# Nanobody side chains against a Pif1-like 2B domain

The surface this nanobody covers is mostly β-strand, with hydrophobic side chains lying beside charged ones and a few loop residues completing the site. It belongs to the DNA helicase Pif1-like 2B domain-containing protein of Araneus ventricosus.

Target sequence: MIPATLIEYRSFDTVVDADEAVNLPPEFLKSLDRAALPTHRLTLKTGCPIILLRNLYPTKLCNGTRLYVRKTLSIVIETTILTGKGKGETVVIPQIPLMPMDLPFNFKRLQLLVRLAFPITINKS

Starting nanobody: DVQLVESGGGLVQAGGSLRVSCAASGRTFDDIVMGWFRQAPGKEREFVAAIIVITGNTYYADSVKGRFTISRDSAKNTVYLQMNSLKPEDTAVYYCAAQYLAYPMTVQSDGSYSYWGQGTQVTVSS

A model of the two together, with the target as the first chain:
């Protein structure tokens, strides 16, 4: 058995209002930790369970849909639906932009619209 | 937008082989998922095979695994379905489908695909 390789997907954040850019430094945006916002540094491996953060298709792809990662590719992940009517189906998830609606400022985050169902332990150096 | 044209369908005896092609025109070929679906008379359209063009990853229905191979030729913007060891139950109209990777999508679901060809008939005789 070959161990699964950890792959990190970093978000790309864009400030919507150029006049506010000086007040929204990249390190501040990267540090944001909110339940409905995918993290800036998302570390995944094959077999890890994840949770979809947006409603995309009724009944199969909803906010909270549980998936597991089958393959970690450079710009997409390949997953399998774990629960519900679409159980066992393959979902390909690209990085797409989202704009959080619950903040007093606007930015777009290009990221996988998922979160880990529970943390992956990684060895820090 | 992308336009899809299938070709290569026809009549073949059971146990034979046939290759169908799907030529795509329009946007960049690299950011697309292409799939093959088939529909026999009186039946629902069913998934056959798909390829994520940018990665080369392929997917097959269980009923065709080991017999069918999907492939791409990026220079010609074309996807092929090589069908070997054909059976009478493979008889159907074969449709090419495509979807740009702008949102999460289920690969095996025909509802995930926005662009469709007109289909090519494949008939497998006993």

All structures and binding outcomes here are computed predictions, not measurements. Numbering runs sequentially along each chain and follows no antibody scheme.

At the start, the binder's CDR3 pairs with a target strand through backbone hydrogen bonds, M105 to target V92 and V107 to target T90. CDR2 covers target L73, I75, E78, T90 and V92. Each variant is compared with the parent sequence, meaning the best design up to that point.

## CDR3 and CDR2 around the paired strand

The first variant changes S to W at position 109 in CDR3, and the prediction stays about level. Serine only grazes target K60 and E89, whereas tryptophan rests against K60. That extra contact brings no clear gain, so the parent sequence keeps S109.

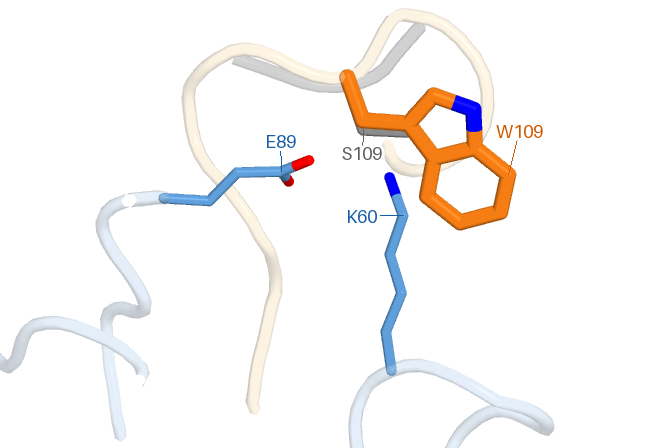
S to W at position 109, with the old side chain in gray, the new one in orange and target K60 and E89 in blue. Here and below, any dashes link polar atoms that lie close in one sampled model; the text counts only contacts that most of the models share.

With L to F at position 101, also in CDR3, the modelled interaction gets weaker. Leucine lies against target V92, while the phenylalanine variant has no reliably placed complex. A rigid ring may fit less well there, but no dependable contacts show this, and L101 stays.

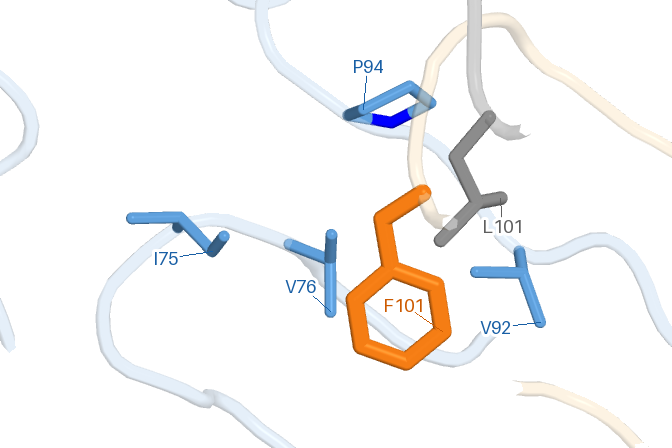
L to F at position 101, shown with target I75, V76, V92 and P94.

Changing I to R at position 52 in CDR2 is expected to reduce affinity sharply. Isoleucine also touches target V92, and with arginine the binding geometry becomes uncertain. The likely cost is placing a long, charged side chain on a nonpolar patch. The change is dropped.

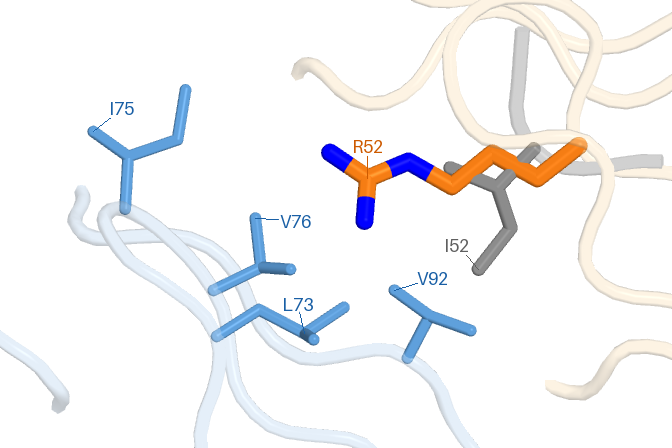
Target L73, I75, V76 and V92 around the change of I to R at position 52.

Nearby, I to P at position 54 makes little difference to the prediction. Proline keeps isoleucine's contact with target I75, although binder L101 loses its packing against target V92, and binder Q108 against target T90. The loop seems to tolerate a compact nonpolar ring, but the parent sequence retains I54.

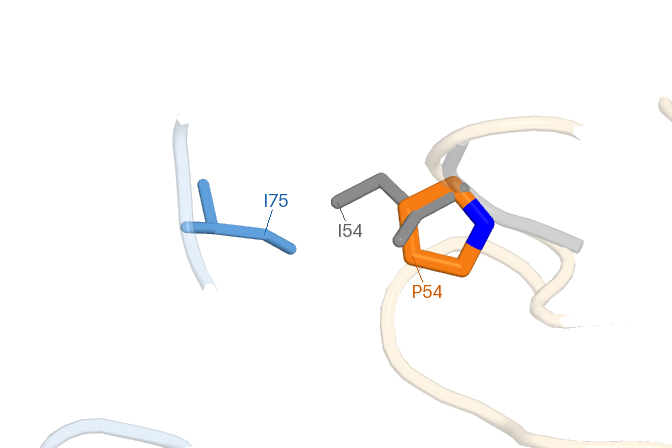
I to P at position 54, beside target I75.

## The middle of CDR3

Two changes together, Y to V at position 103 and P to L at position 104, come out far behind in the prediction. In the parent sequence, Y103 leans on target I96 and P104 nestles among target L56, I93 and P94. The variant cannot be positioned with confidence, and this result alone does not say which change is responsible. Neither is kept.

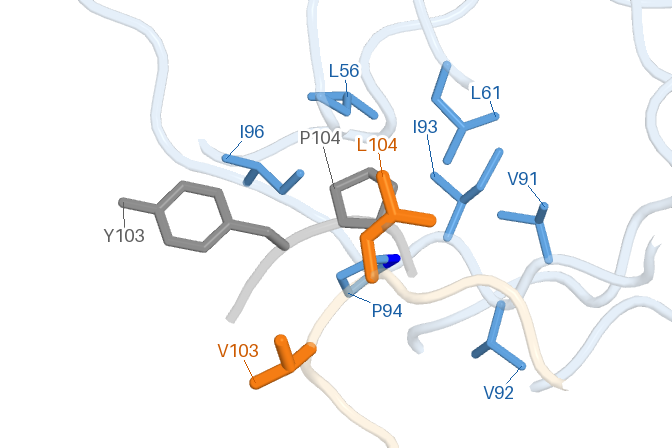
Y to V at position 103 and P to L at position 104, with target residues including L56, I93, P94 and I96.

On its own, Y to V at position 103 is computed to be roughly neutral, leaving the parent sequence as it is. Valine gives up tyrosine's firm contact and only brushes target Y57, V92, P94 and I96, so the aromatic ring appears dispensable. This points to L104 as the main problem in the previous pair, perhaps because leucine is too large for the space proline occupies.

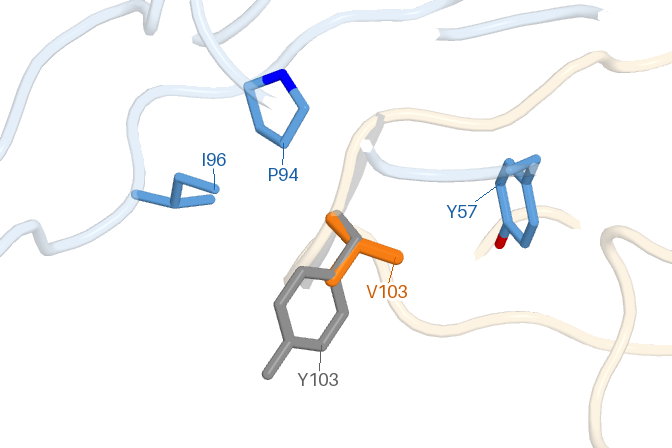
Y to V at position 103, near target Y57, P94 and I96.

Combining Y to I at position 103 with M to V at position 105 makes the modelled interaction stronger. I103 trades the contact with target I96 for a light touch on target P94, and V105 preserves the backbone hydrogen bond to target V92. Around them, binder P104 now reaches target I96 and binder T106 meets target E89 and V91, while binder Q108 loses its packing against target T90.

β-branched residues such as valine favor an extended backbone, which could help the strand pairing, though neither change is tested alone. Both enter the parent sequence.

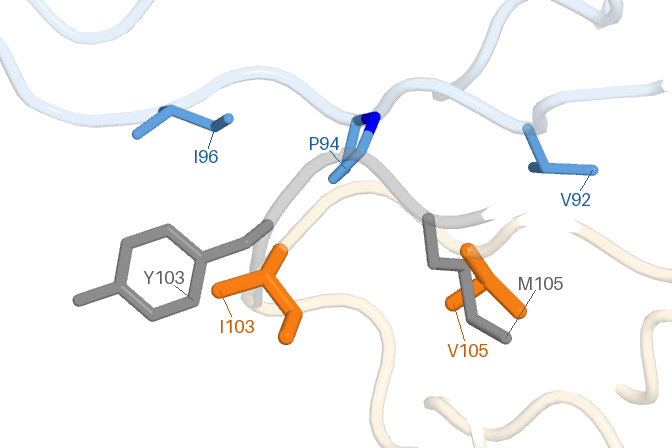
Y to I at position 103 and M to V at position 105, with target V92, P94 and I96.

The variant with M to I at position 34 and V to F at position 105 is expected to be a much weaker binder. Position 34, in CDR1, has no steady target contact with either side chain. F105 keeps the backbone bond to target V92, and both it and binder V107 gain packing there, but binder T106 loses target V91.

These contacts do not explain so large a drop. The ring might distort CDR3, or I34 might disturb the nanobody's core, and both changes are discarded.

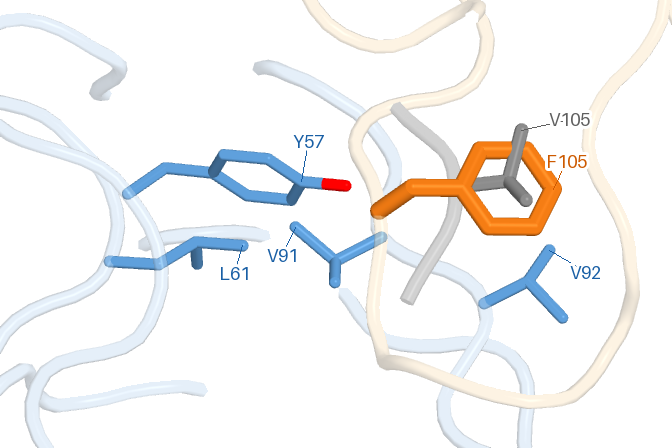
V to F at position 105, among target Y57, L61, V91 and V92.

## The region around target E78 and T90

In CDR2, N to S at position 57 comes out ahead in the prediction. Asparagine sits against the hydrophobic target L73, whereas serine hydrogen-bonds to target E78. A small hydroxyl facing a carboxylate is plausibly a better match than an amide facing leucine. S57 is carried forward.

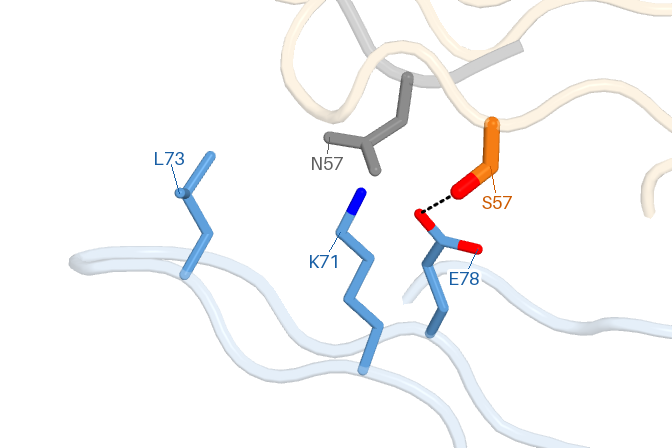
N to S at position 57, with target K71, L73 and E78.

Changing V to N at position 107 in CDR3 is computed to be strongly unfavorable. Valine both lies against target T90 and shares a backbone hydrogen bond with it, and the asparagine variant yields no trustworthy arrangement. Asparagine is more polar and less suited to a strand, so it may undermine both interactions. V107 remains.

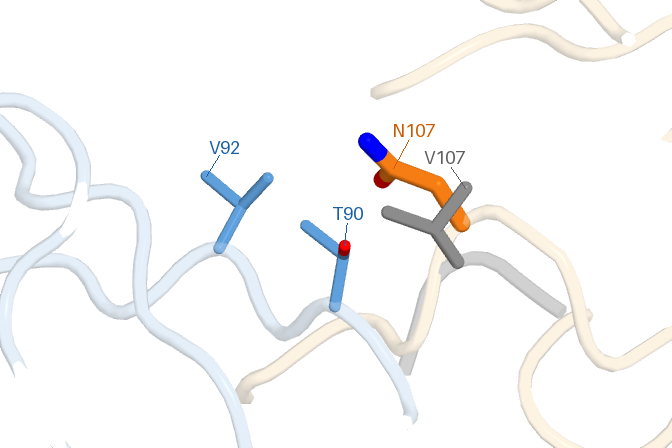
V to N at position 107, opposite target T90 and V92.

When T to E at position 55 is paired with Y to K at position 59, the modelled interaction gets much weaker. T55 contacts target L73 and E78 and hydrogen-bonds to the latter. Glutamate keeps the L73 contact but bonds to target S74 instead. Y59 hydrogen-bonds to target R70 and E78 and lies across target R70 and T90, while lysine merely skims T90.

Both positions thus lose their bond to target E78, and the new charges may be repelled by target E78 and R70. The damage cannot be assigned to one change, and neither is adopted.

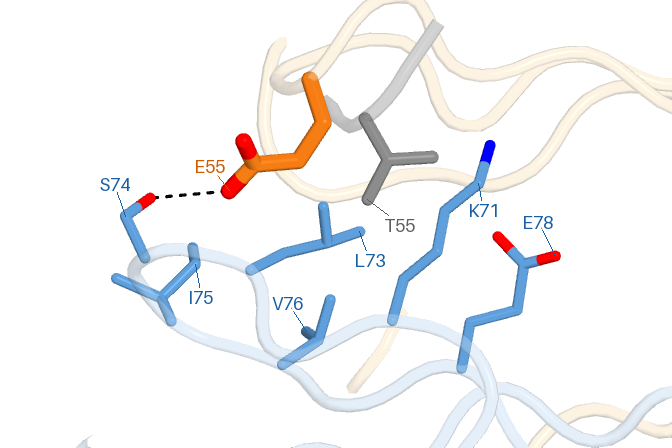
T to E at position 55, with target residues including L73, S74 and E78.

The change of I to F at position 54 is expected to reduce affinity. In the current parent sequence, isoleucine spans target L73 and I75, but phenylalanine holds only I75. Since proline is tolerated earlier with I75 alone, the aromatic ring's bulk may matter more than the missing contact. I54 is retained.

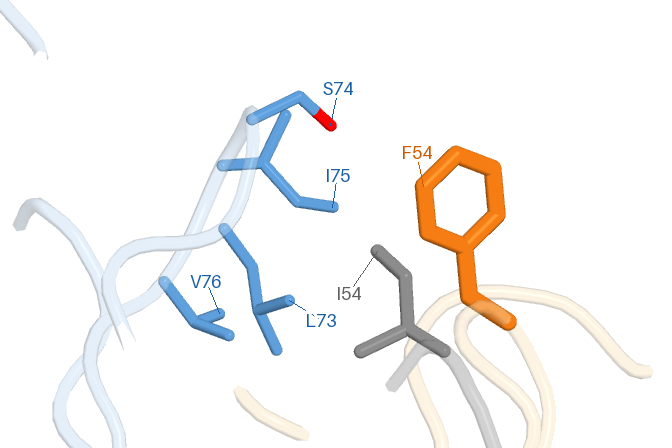
I to F at position 54, alongside target L73, S74, I75 and V76.

## The patch at target L56 and I93

With P to A at position 104, the nanobody is expected to be a stronger binder. Alanine keeps the contacts with target L56 and I93 and lets go of target P94. Further along CDR3, S109 gains hydrogen bonds to target K60 and E89.

A smaller residue without proline's backbone constraint may let the loop settle more comfortably, which also fits the poor prediction for the pair containing leucine here. A104 joins the parent sequence.

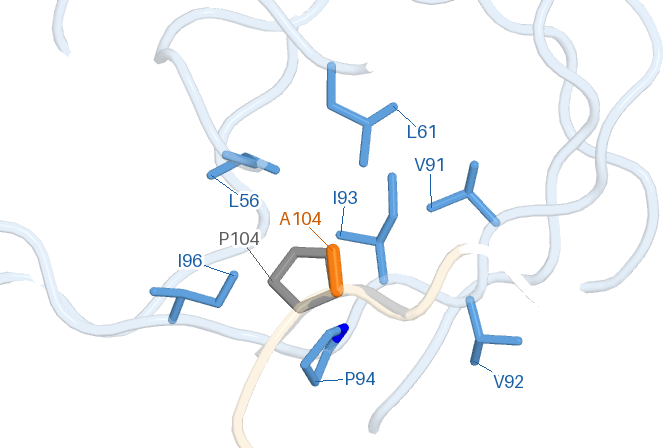
P to A at position 104, with target residues including L56, I93 and P94.

## The charged cluster facing CDR2

Next, S to R at position 57 comes out behind in the prediction. Serine by now hydrogen-bonds to both target K71 and E78. Arginine forms a salt bridge with target E78 and runs along target K71, but brings its positive charge close to target R70.

Binder I52 also loses contact with target E78, and binder T55 loses both target L73 and its hydrogen bond to target E78. Repulsion and crowding probably outweigh the salt bridge and a regained contact between binder T106 and target V91. S57 stays.

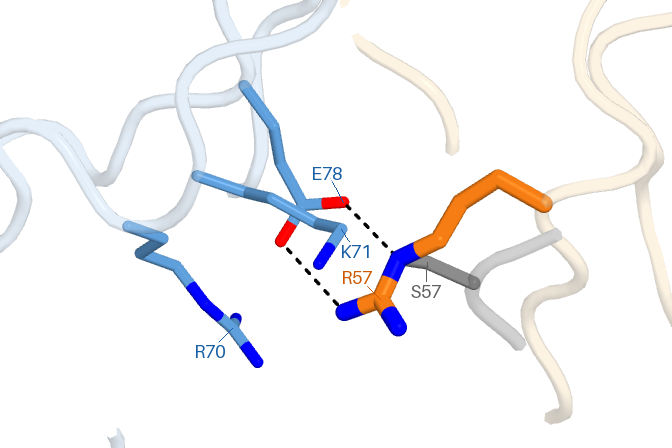
S to R at position 57, facing target R70, K71 and E78.

## The flanks of CDR3

Repeated in the current parent sequence, L to F at position 101 is computed to be unfavorable. Leucine contacts just target V92, while the ring reaches target I75, V76, V92 and P94. The broader contact does not account for the result, although fitting the ring in could strain the loop. Phenylalanine trails in both backgrounds, so leucine is kept.

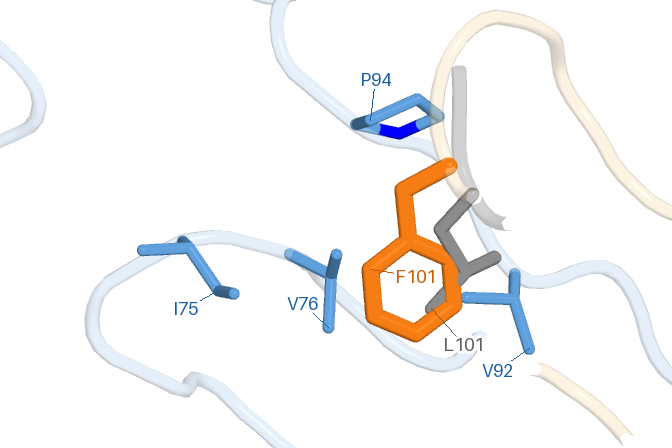
Target I75, V76, V92 and P94 around the change of L to F at position 101.

Together, L to M at position 101 and S to D at position 112 make the modelled interaction far weaker. Methionine touches target V76 in place of V92, and position 112 has only glancing contact with target Y57 before and after. Binder S109 loses its hydrogen bond to target E89, while binder T106 picks up target V91.

The shifted packing or the added negative charge could be responsible, and the variant does not separate them. Neither change is carried forward.

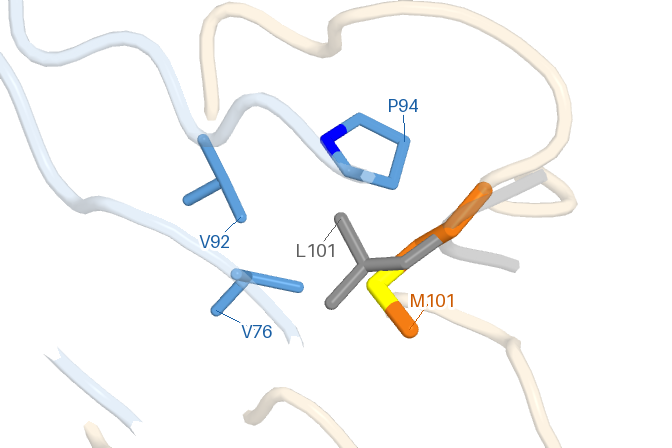
L to M at position 101, with target V76, V92 and P94.

## The whole interface

The best design overall carries N to S at position 57, Y to I at position 103, P to A at position 104 and M to V at position 105. It comes out far ahead of the start in the prediction, and its interface is modelled with confidence.

Final sequence: DVQLVESGGGLVQAGGSLRVSCAASGRTFDDIVMGWFRQAPGKEREFVAAIIVITGSTYYADSVKGRFTISRDSAKNTVYLQMNSLKPEDTAVYYCAAQYLAIAVTVQSDGSYSYWGQGTQVTVSS

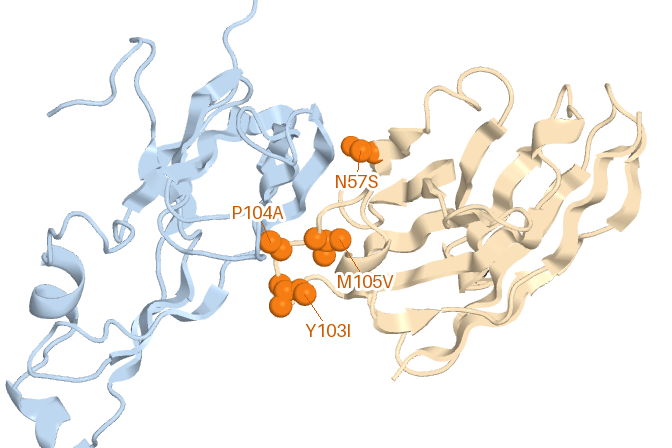
The final complex, with the target in pale blue, the binder in pale orange and the side chains that differ from the start as orange spheres.

In CDR3, the predictions favor backbone pairing with target V92 and T90, supplied by valines at binder positions 105 and 107. They also favor a small residue at 104 against target L56 and I93, and leucine at 101 against target V92, while 103 needs no aromatic ring. Polar residues complete this stretch, with binder T106 touching target E89, binder Q108 hydrogen-bonding to target T90, and binder S109 to target K60 and E89.

In CDR2, the preferred pattern is aliphatic side chains at 52 and 54, covering target V92, L73 and I75. Beside them, the neutral hydroxyl-bearing binder residues T55, S57 and Y59 all hydrogen-bond to target E78, with S57 also engaging target K71 and Y59 target R70.

The predictions argue against arginine at binder position 52 or 57, phenylalanine at 54 or 101, and asparagine at 107. Leucine at 104 is probably harmful too. Phenylalanine at 105, methionine at 101 and charges at 55 or 59 are suspect, but are seen only in paired changes. Overall, this surface is predicted to prefer compact side chains that preserve the strand pairing and the hydrogen bonds around target E78, even where a larger residue would touch more of it.